User: The target is a bacterial response regulator.

Target sequence: MERVSIRNLLIVEDNPGDVDLIIDSLREGAYEITVLADGHEAIEYLTCRALPGDGRLPDLILLDLNLPKLGGSEVLAEMAKSEELRMIPTVVLTSSDAERDVVQSYRLGANCYVRKPGDLRSYQAAVREIEQFWFSSASLP

Starting minibinder: SELTKEEKEYAKLLKKLYEVAKKEGVERLPIVPKNEMMMEMEEKFLKTKLSEEARKEILEILKELYEEYKKMVEELKKSQ

The two are predicted to dock like this:
Amino acid sequence: MERVSIRNLLIVEDNPGDVDLIIDSLREGAYEITVLADGHEAIEYLTCRALPGDGRLPDLILLDLNLPKLGGSEVLAEMAKSEELRMIPTVVLTSSDAERDVVQSYRLGANCYVRKPGDLRSYQAAVREIEQFWFSSASLP
Amino acid sequence: SELTKEEKEYAKLLKKLYEVAKKEGVERLPIVPKNEMMMEMEEKFLKTKLSEEARKEILEILKELYEEYKKMVEELKKSQ
């Protein structure tokens, strides 16, 4: 009898405060969480796991655009080149509301663009809505 | 900085999507699906939130965005 799989969540975010808020908003014990702090690391992580026989890909990505080294838009563009990586639900969660950032994110493959709310309660609600939409159809016995 | 022609066309679709969703009381943009499974998930979500006419309008916009995404994927693959 196979064990029930724990969902894999990738968070790409360089601000530790934001990482803490995201994790604190998620259902406890539901996820194996990987946190990467720059776009170069994210691209390496994703492309290595896309290779046959390597580790599992994330079930969901929460991606900030404002990252050191390579930004979130570069991560999206690299993911779009791979059939396997294009299948991963990707939510941009970022402080920018600039029109170009929104348009470019969606054009490059973001499924949703969420501007980080300024207050704690709204931030937690946003993360919970993301979680509910992408994981509510998964059932654990 | 100024959007390209393709970006402007995409932006028009996103603005229309946002405007329809907001008019109907959806507090954030609907999910923009990248495959048929995601499209089905979004349709089920919208069915609980919107009138049938608003849902049809949004789904039509999402299909256009999906076609534009498929074009973008082909362009990115060619640049390799």
């Amino acid at each position: 009898m196979e064990r029930v799989s724990i969902r894999n969540l990738l968070i790409v975010e360089d601000n530790p405060g934001d990482v803490d808020l995201i994790i604190d908003s998620l259902r406890e014990g539901a996820y194996e969480i990987t946190v990467l702090a720059d776009g170069h690391e994210a691209i390496e992580y994703l492309t290595c796991r896309a290779l046959p026989g390597d580790g599992r890909l994330p079930d969901l990505i929460l991606l900030d655009l404002n990252l050191p080294k390579l930004g979130g838009s570069e991560v999206l563009a690299e993911m779009a080149k791979s059939e396997e990586l294009r299948m991963i639900p990707t939510v941009v969660l970022t402080s920018s509301d600039a029109e170009r950032d929104v348009v470019q994110s969606y054009r490059l493959g973001a499924n949703c663009y969420v501007r980080k709310p300024g207050d704690l309660r709204s931030y937690q609600a946003a993360v919970r809505e993301i979680e509910q939409f992408w994981f509510s159809s998964a059932s654990l016995p | 900085s100024e959007l390209t022609k393709e970006e402007k066309e995409y932006a028009k679709l996103l603005k229309k999507l946002y405007e329809v969703a907001k008019k109907e009381g959806v507090e954030r943009l609907p999910i923009v699906p990248k495959n048929e499974m995601m499209m089905e998930m979004e349709e089920k979500f919208l069915k609980t939130k919107l009138s049938e006419e608003a849902r049809k309008e949004i789904l039509e916009i999402l299909k256009e965005l999906y076609e534009e995404y498929k074009k973008m994927v082909e362009e990115l693959k060619k640049s390799q």

All structures and binding effects here are computed, not measured. What does the binder swap Y10P do in the first round?

Advisor: It is predicted to weaken binding. Y10, in the binder's first helix, rests against the target's V103, Y106 and R107 and hydrogen-bonds to the Y106 backbone. Proline keeps no stable contact, and the binder shifts. Losing the ring and straining the helix probably both matter. The starting design remains the reference, the best so far.

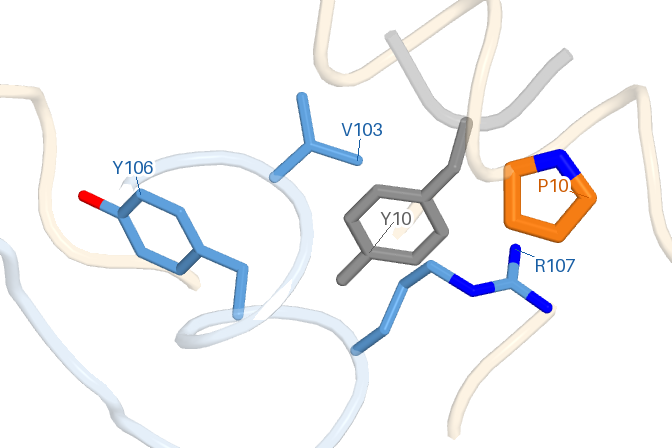
Y10P beside target V103, Y106 and R107, with the old side chain gray, the new one orange and target residues blue. In every panel, a dashed line is a polar contact in that particular model; the discussion ignores those that don't recur across predictions.

User: What about E7Y, in the same helix?

Advisor: Predicted binding weakens sharply. The binder's E7 lies against the target's V103 and R107, where an acid suits the nearby positive charge. The tyrosine variant cannot be placed reliably, so blaming its bulk or lack of charge is only an inference.

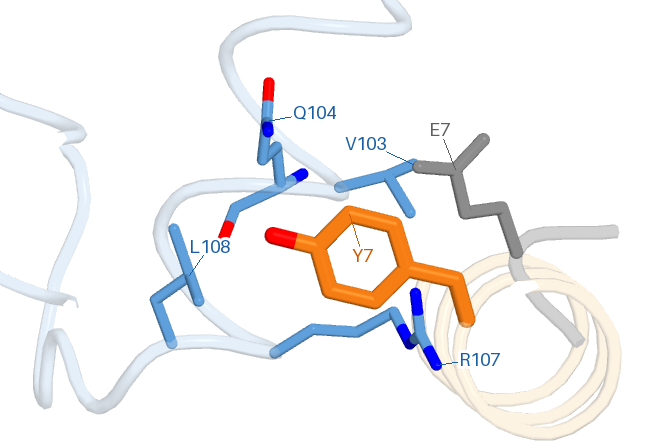
E7Y overlaid on the reference pose, near target V103, Q104, R107 and L108.

User: And E42M, in the second helix?

Advisor: This swap is predicted to strengthen binding, and the variant becomes the reference. Both glutamate and methionine only graze the target's F133, so direct contacts don't explain the gain, though an uncharged side chain may sit more comfortably near that ring. Elsewhere, the binder's K34 moves its hydrogen bonding from the target's G109 backbone to those of Y106 and A110, and the binder's K15 loses its salt bridge to target E99.

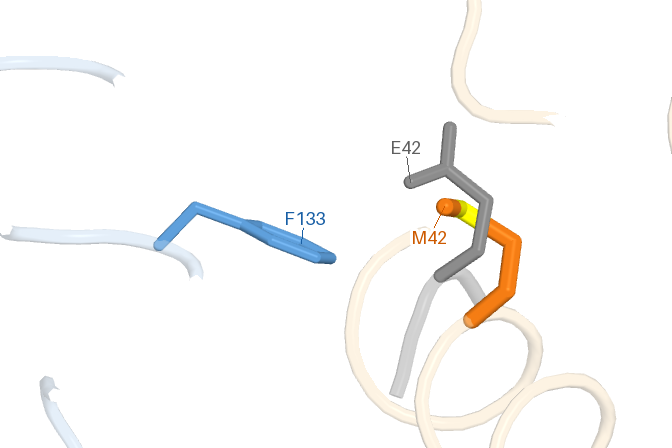
E42M next to target F133.

User: With M42 in place, how does L3V/E7R fare?

Advisor: The pair is predicted to weaken binding greatly. In the reference, L3 in the binder's opening loop leans on the target's E99 and R100, while E7 forms a salt bridge with R100 and touches V103. The variant has no dependable pose. An arginine facing R100 could be repelled, but the shortening of L3 may contribute too.

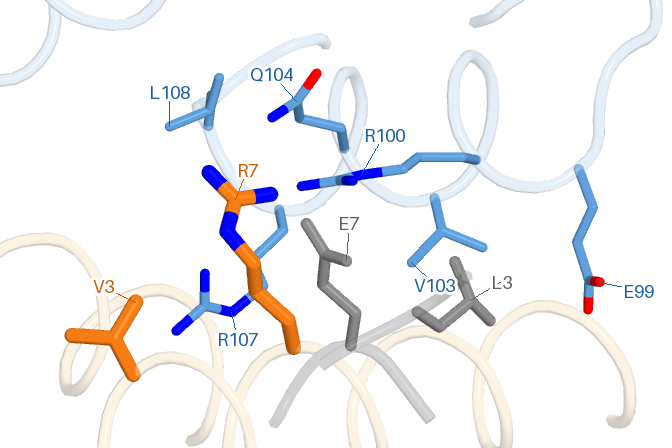
L3V/E7R overlaid on the reference pose, near target E99, R100, V103 and R107.

User: What happens with K34Y?

Advisor: Binding is expected to weaken substantially. K34, in the loop before the binder's second helix, hydrogen-bonds to the target backbone at Y106 and A110 and lies against G109. Tyrosine retains the Y106 and G109 contacts but misses A110. A flexible lysine with a charged tip probably serves these backbone oxygens better than a rigid ring.

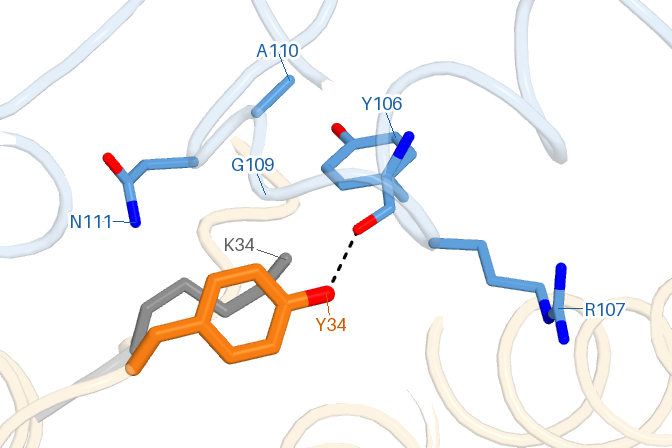
K34Y among target Y106, G109, A110 and N111.

User: What does A11P do in the first helix?

Advisor: It brings a large predicted weakening of binding. Proline touches the target's V103 just as alanine does, but the binder's L3 loses E99 and R100, and its E7 loses the R100 salt bridge, despite new contacts elsewhere. Proline cannot donate a helical backbone hydrogen bond, so it may distort this end of the binder.

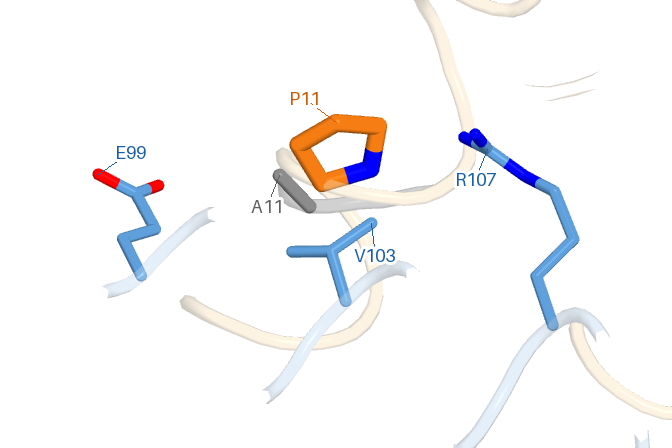
A11P near target E99, V103 and R107.

User: How about Y10K/P30L?

Advisor: Together they are predicted to weaken binding severely. Of the tyrosine's target partners, K10 keeps only R107, which shares its charge. In the loop after the binder's first helix, the P30 backbone hydrogen-bonds to the target's Y106, whereas L30 merely brushes N111 and C112. Both positions let go of Y106, so either swap could be responsible.

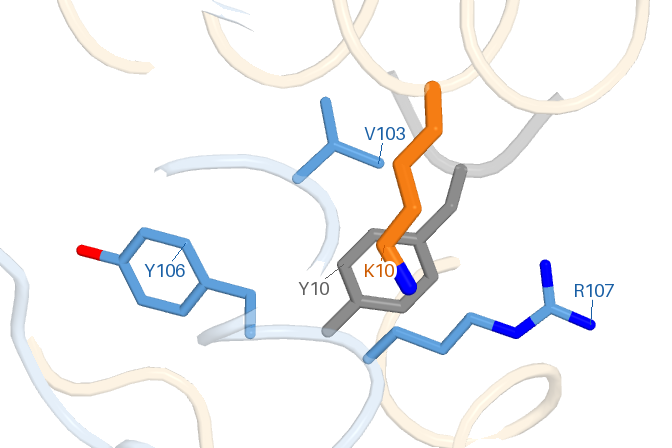
Y10K beside target V103, Y106 and R107.

User: And N35V?

Advisor: The prediction is much weaker binding. The binder's loop residue N35 sits against the target's M87. Valine has no lasting target contact, and the binder adopts a different pose. Asparagine can take backbone shapes that branched valine resists, so the loop's geometry may be what suffers.

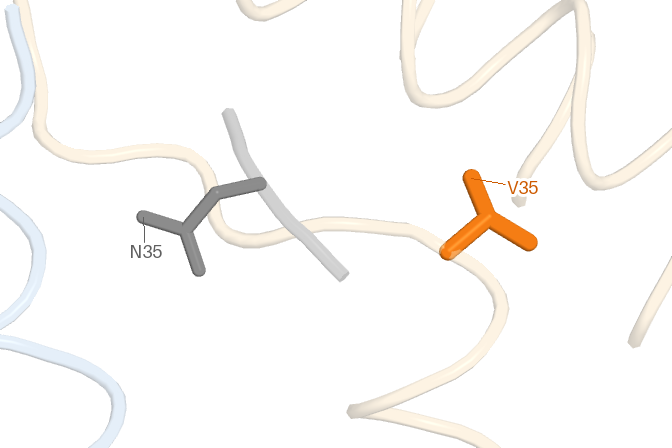
N35V, with the old binder overlaid on the new pose and no target residue near enough to draw.

User: What if that loop takes K34E/N35E?

Advisor: Binding is predicted to weaken drastically. The reference uses K34 to reach the target backbone at Y106 and A110, and N35 to touch M87, while the variant has no trustworthy placement. Glutamate cannot donate lysine's hydrogen bonds, a plausible cause, although this round cannot separate the swaps.

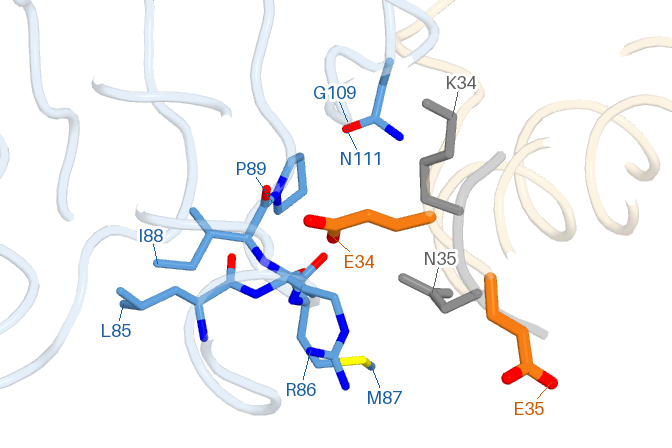
K34E/N35E overlaid on the reference pose, near target R86, M87, G109 and N111.

User: What comes of E7G/Y10H?

Advisor: This pair, too, is predicted to weaken binding by a wide margin. G7 gives up the salt bridge to the target's R100 and only skims V103 and R107. H10 still meets V103, Y106 and R107, but lacks tyrosine's hydrogen bond to the Y106 backbone. Glycine may also loosen the helix, and neither swap can be singled out.

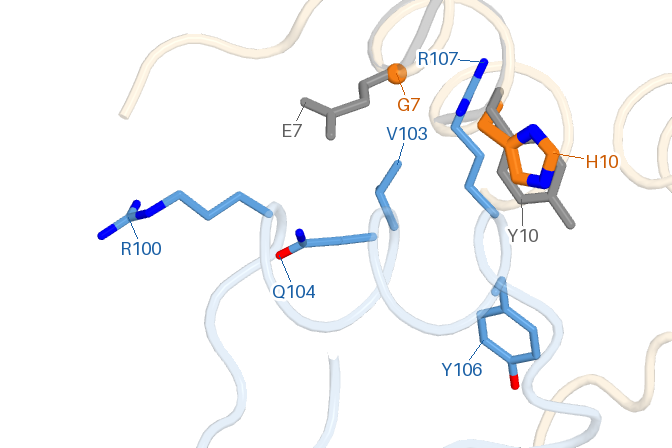
E7G/Y10H near target R100, V103, Y106 and R107.

User: How does L14F/I31V compare with the reference?

Advisor: It weakens predicted binding considerably. In the binder's first helix, L14 touches the target's V103 and Y106, while F14 holds only Y106. In the following loop, V31 keeps the isoleucine's contacts with target F133 and W134 but trades C112 for N111. The binder's P30 and K34 also lose their hydrogen bonds to Y106. Everything swapped is hydrophobic, which suggests that shape matters at one or both sites.

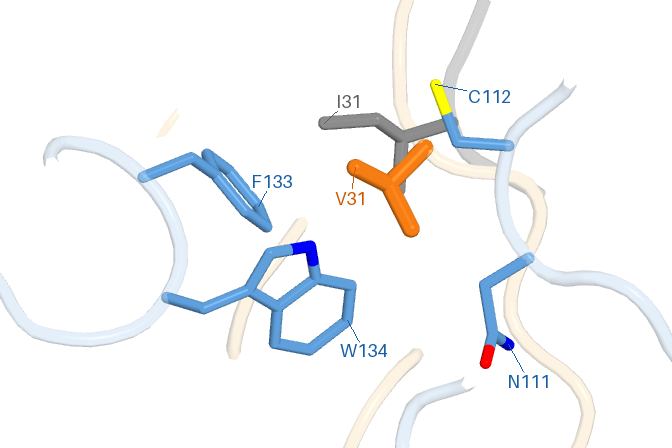
I31V among target N111, C112, F133 and W134.

User: What does Y10A do?

Advisor: It is predicted to weaken binding. Alanine hardly reaches the target's V103 and loses Y106 and R107 altogether, including the hydrogen bond. Since alanine suits helices, the loss points to the tyrosine side chain itself being useful.

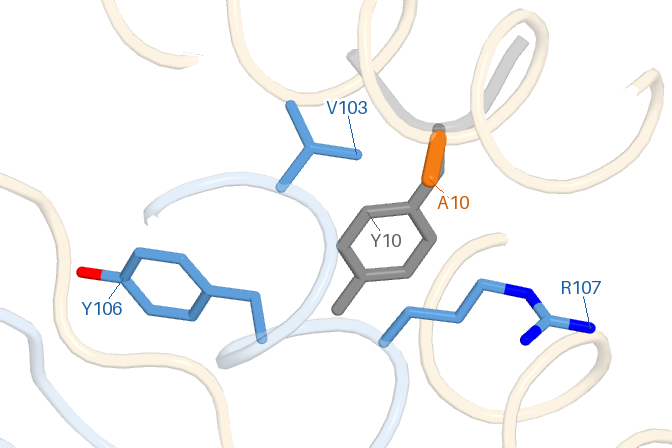
Y10A facing target V103, Y106 and R107.

User: And R28I?

Advisor: Predicted binding is essentially unchanged, and the reference keeps R28. This binder loop residue forms a salt bridge with the target's E129, hydrogen-bonds to its backbone and touches F133. Isoleucine holds none of these. They may be worth little, or new contacts from binder E7 to target R107 and binder L76 to target A77 may compensate.

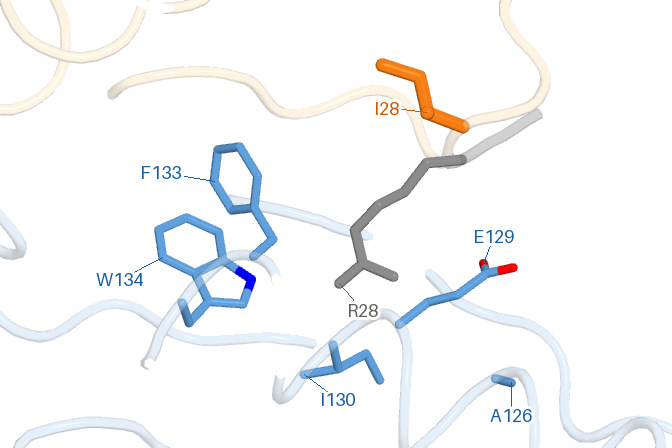
R28I near target A126, E129, F133 and W134.

User: What about L76F, in the third helix?

Advisor: The swap is expected to weaken binding. Leucine lightly touches the target's A77 and A80, and phenylalanine settles against A80 and L108. However, the binder's Y10 loses its hydrogen bond to the target's Y106 backbone. The larger ring may gain local contact by nudging the binder out of position.

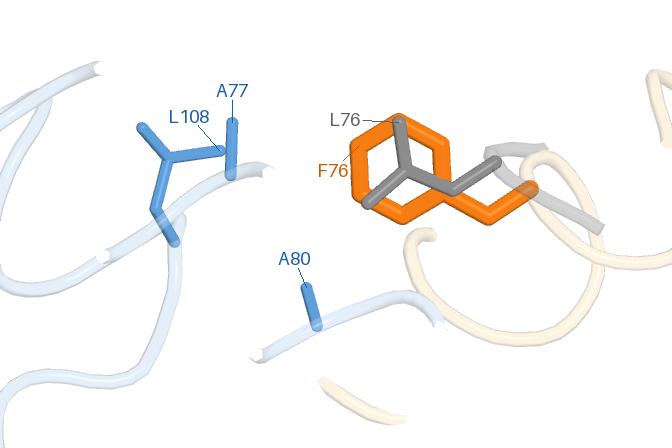
L76F beside target A77, A80 and L108.

User: How does M72E fare in that helix?

Advisor: Weaker binding is predicted. The binder's M72 lies across the target's R107 and L108. Glutamate gains a salt bridge to R107 but leaves L108, and the hydrogen bond from binder Y10 to target Y106 disappears. The charge pair apparently does not repay the lost hydrophobic cover.

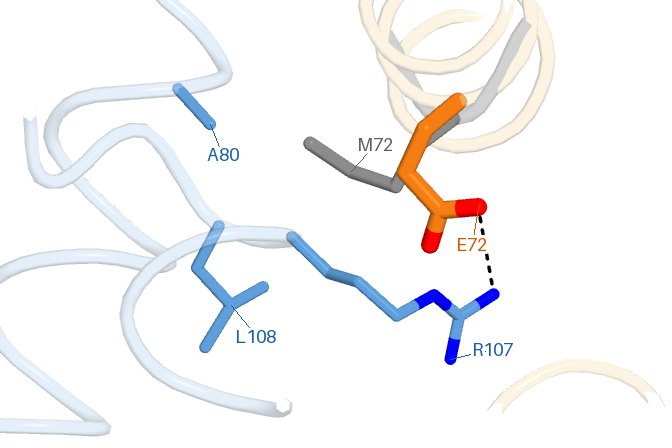
M72E near target A80, R107 and L108.

User: What is the effect of Y10L?

Advisor: It is predicted to weaken binding. Leucine preserves contact with the target's V103 and R107, but neither touches Y106 nor hydrogen-bonds to it. Every replacement tried at binder position 10 lacks that bond, which suggests that hydrophobic bulk alone is not enough.

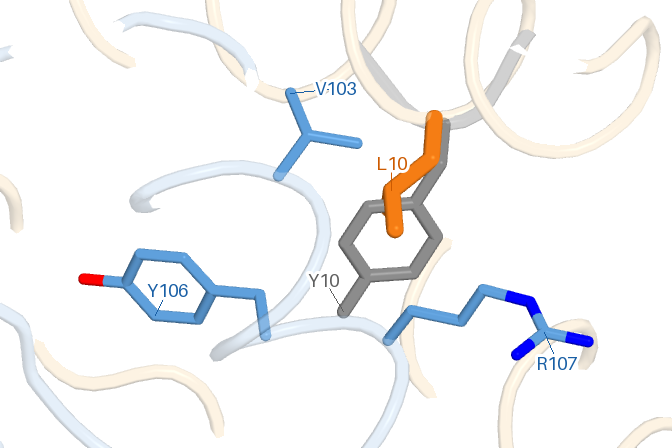
Y10L against target V103, Y106 and R107.

User: And Y18F/M72L?

Advisor: This combination is predicted to strengthen binding and becomes the reference. Y18, in the binder's first helix, has no consistent target contact, whereas F18 nestles against the target's V102 and Y106, perhaps more easily without a hydroxyl to bury. L72 keeps methionine's contacts with R107 and L108. The binder's K15 also regains its salt bridge to target E99, while its Y10 slips off V103. Neither swap is tested alone, so the credit belongs to the pair.

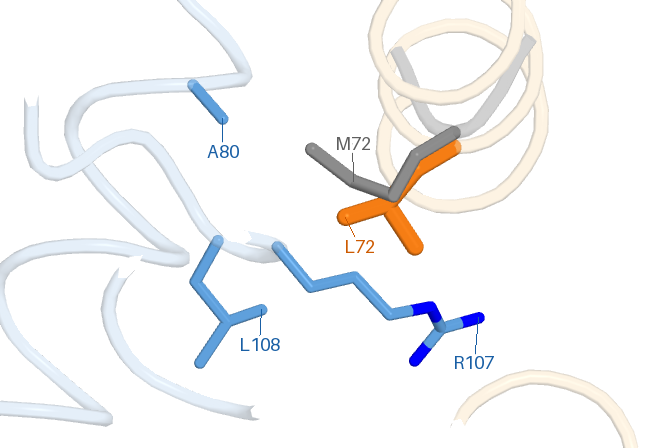
M72L beside target A80, R107 and L108.

User: Which design is best overall?

Advisor: The one carrying Y18F/E42M/M72L, which is predicted to bind far more strongly than the start, with a confidently modelled interface.

Final sequence: SELTKEEKEYAKLLKKLFEVAKKEGVERLPIVPKNEMMMEMMEKFLKTKLSEEARKEILEILKELYEEYKKLVEELKKSQ

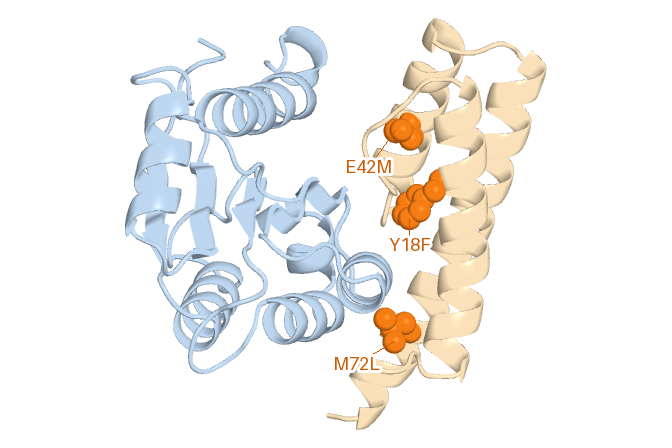
The whole final complex, with the target pale blue, the binder pale orange and the changed side chains as orange spheres.

User: What does this target want from a binder?

Advisor: The predictions favor hydrophobic cover over the target helix bearing V102, V103, Y106, R107 and L108. The binder supplies it with a small A11, L14, F18 and a nonpolar residue such as leucine at 72. Position 10 favors tyrosine, which combines a ring with a hydrogen bond to the Y106 backbone. An acid at binder position 7 suits the target's R100.

In the binder's central loop, the predictions favor keeping K34 for hydrogen bonds to the target backbone and N35 against M87, alongside the backbone bonds from P30 to target Y106 and V32 to target N111. The binder's I31, M38 and F45 cover the target's hydrophobic patch around F133 and W134, with methionine preferred to glutamate at nearby position 42. Position 28 looks more tolerant.

The predictions disfavor proline at binder positions 10 and 11, aromatic rings at 7, 34 and 76, valine at 35 and glutamate at 72. They also count against an added salt bridge or extra packing that comes at the expense of the hydrogen bonds to the target's Y106.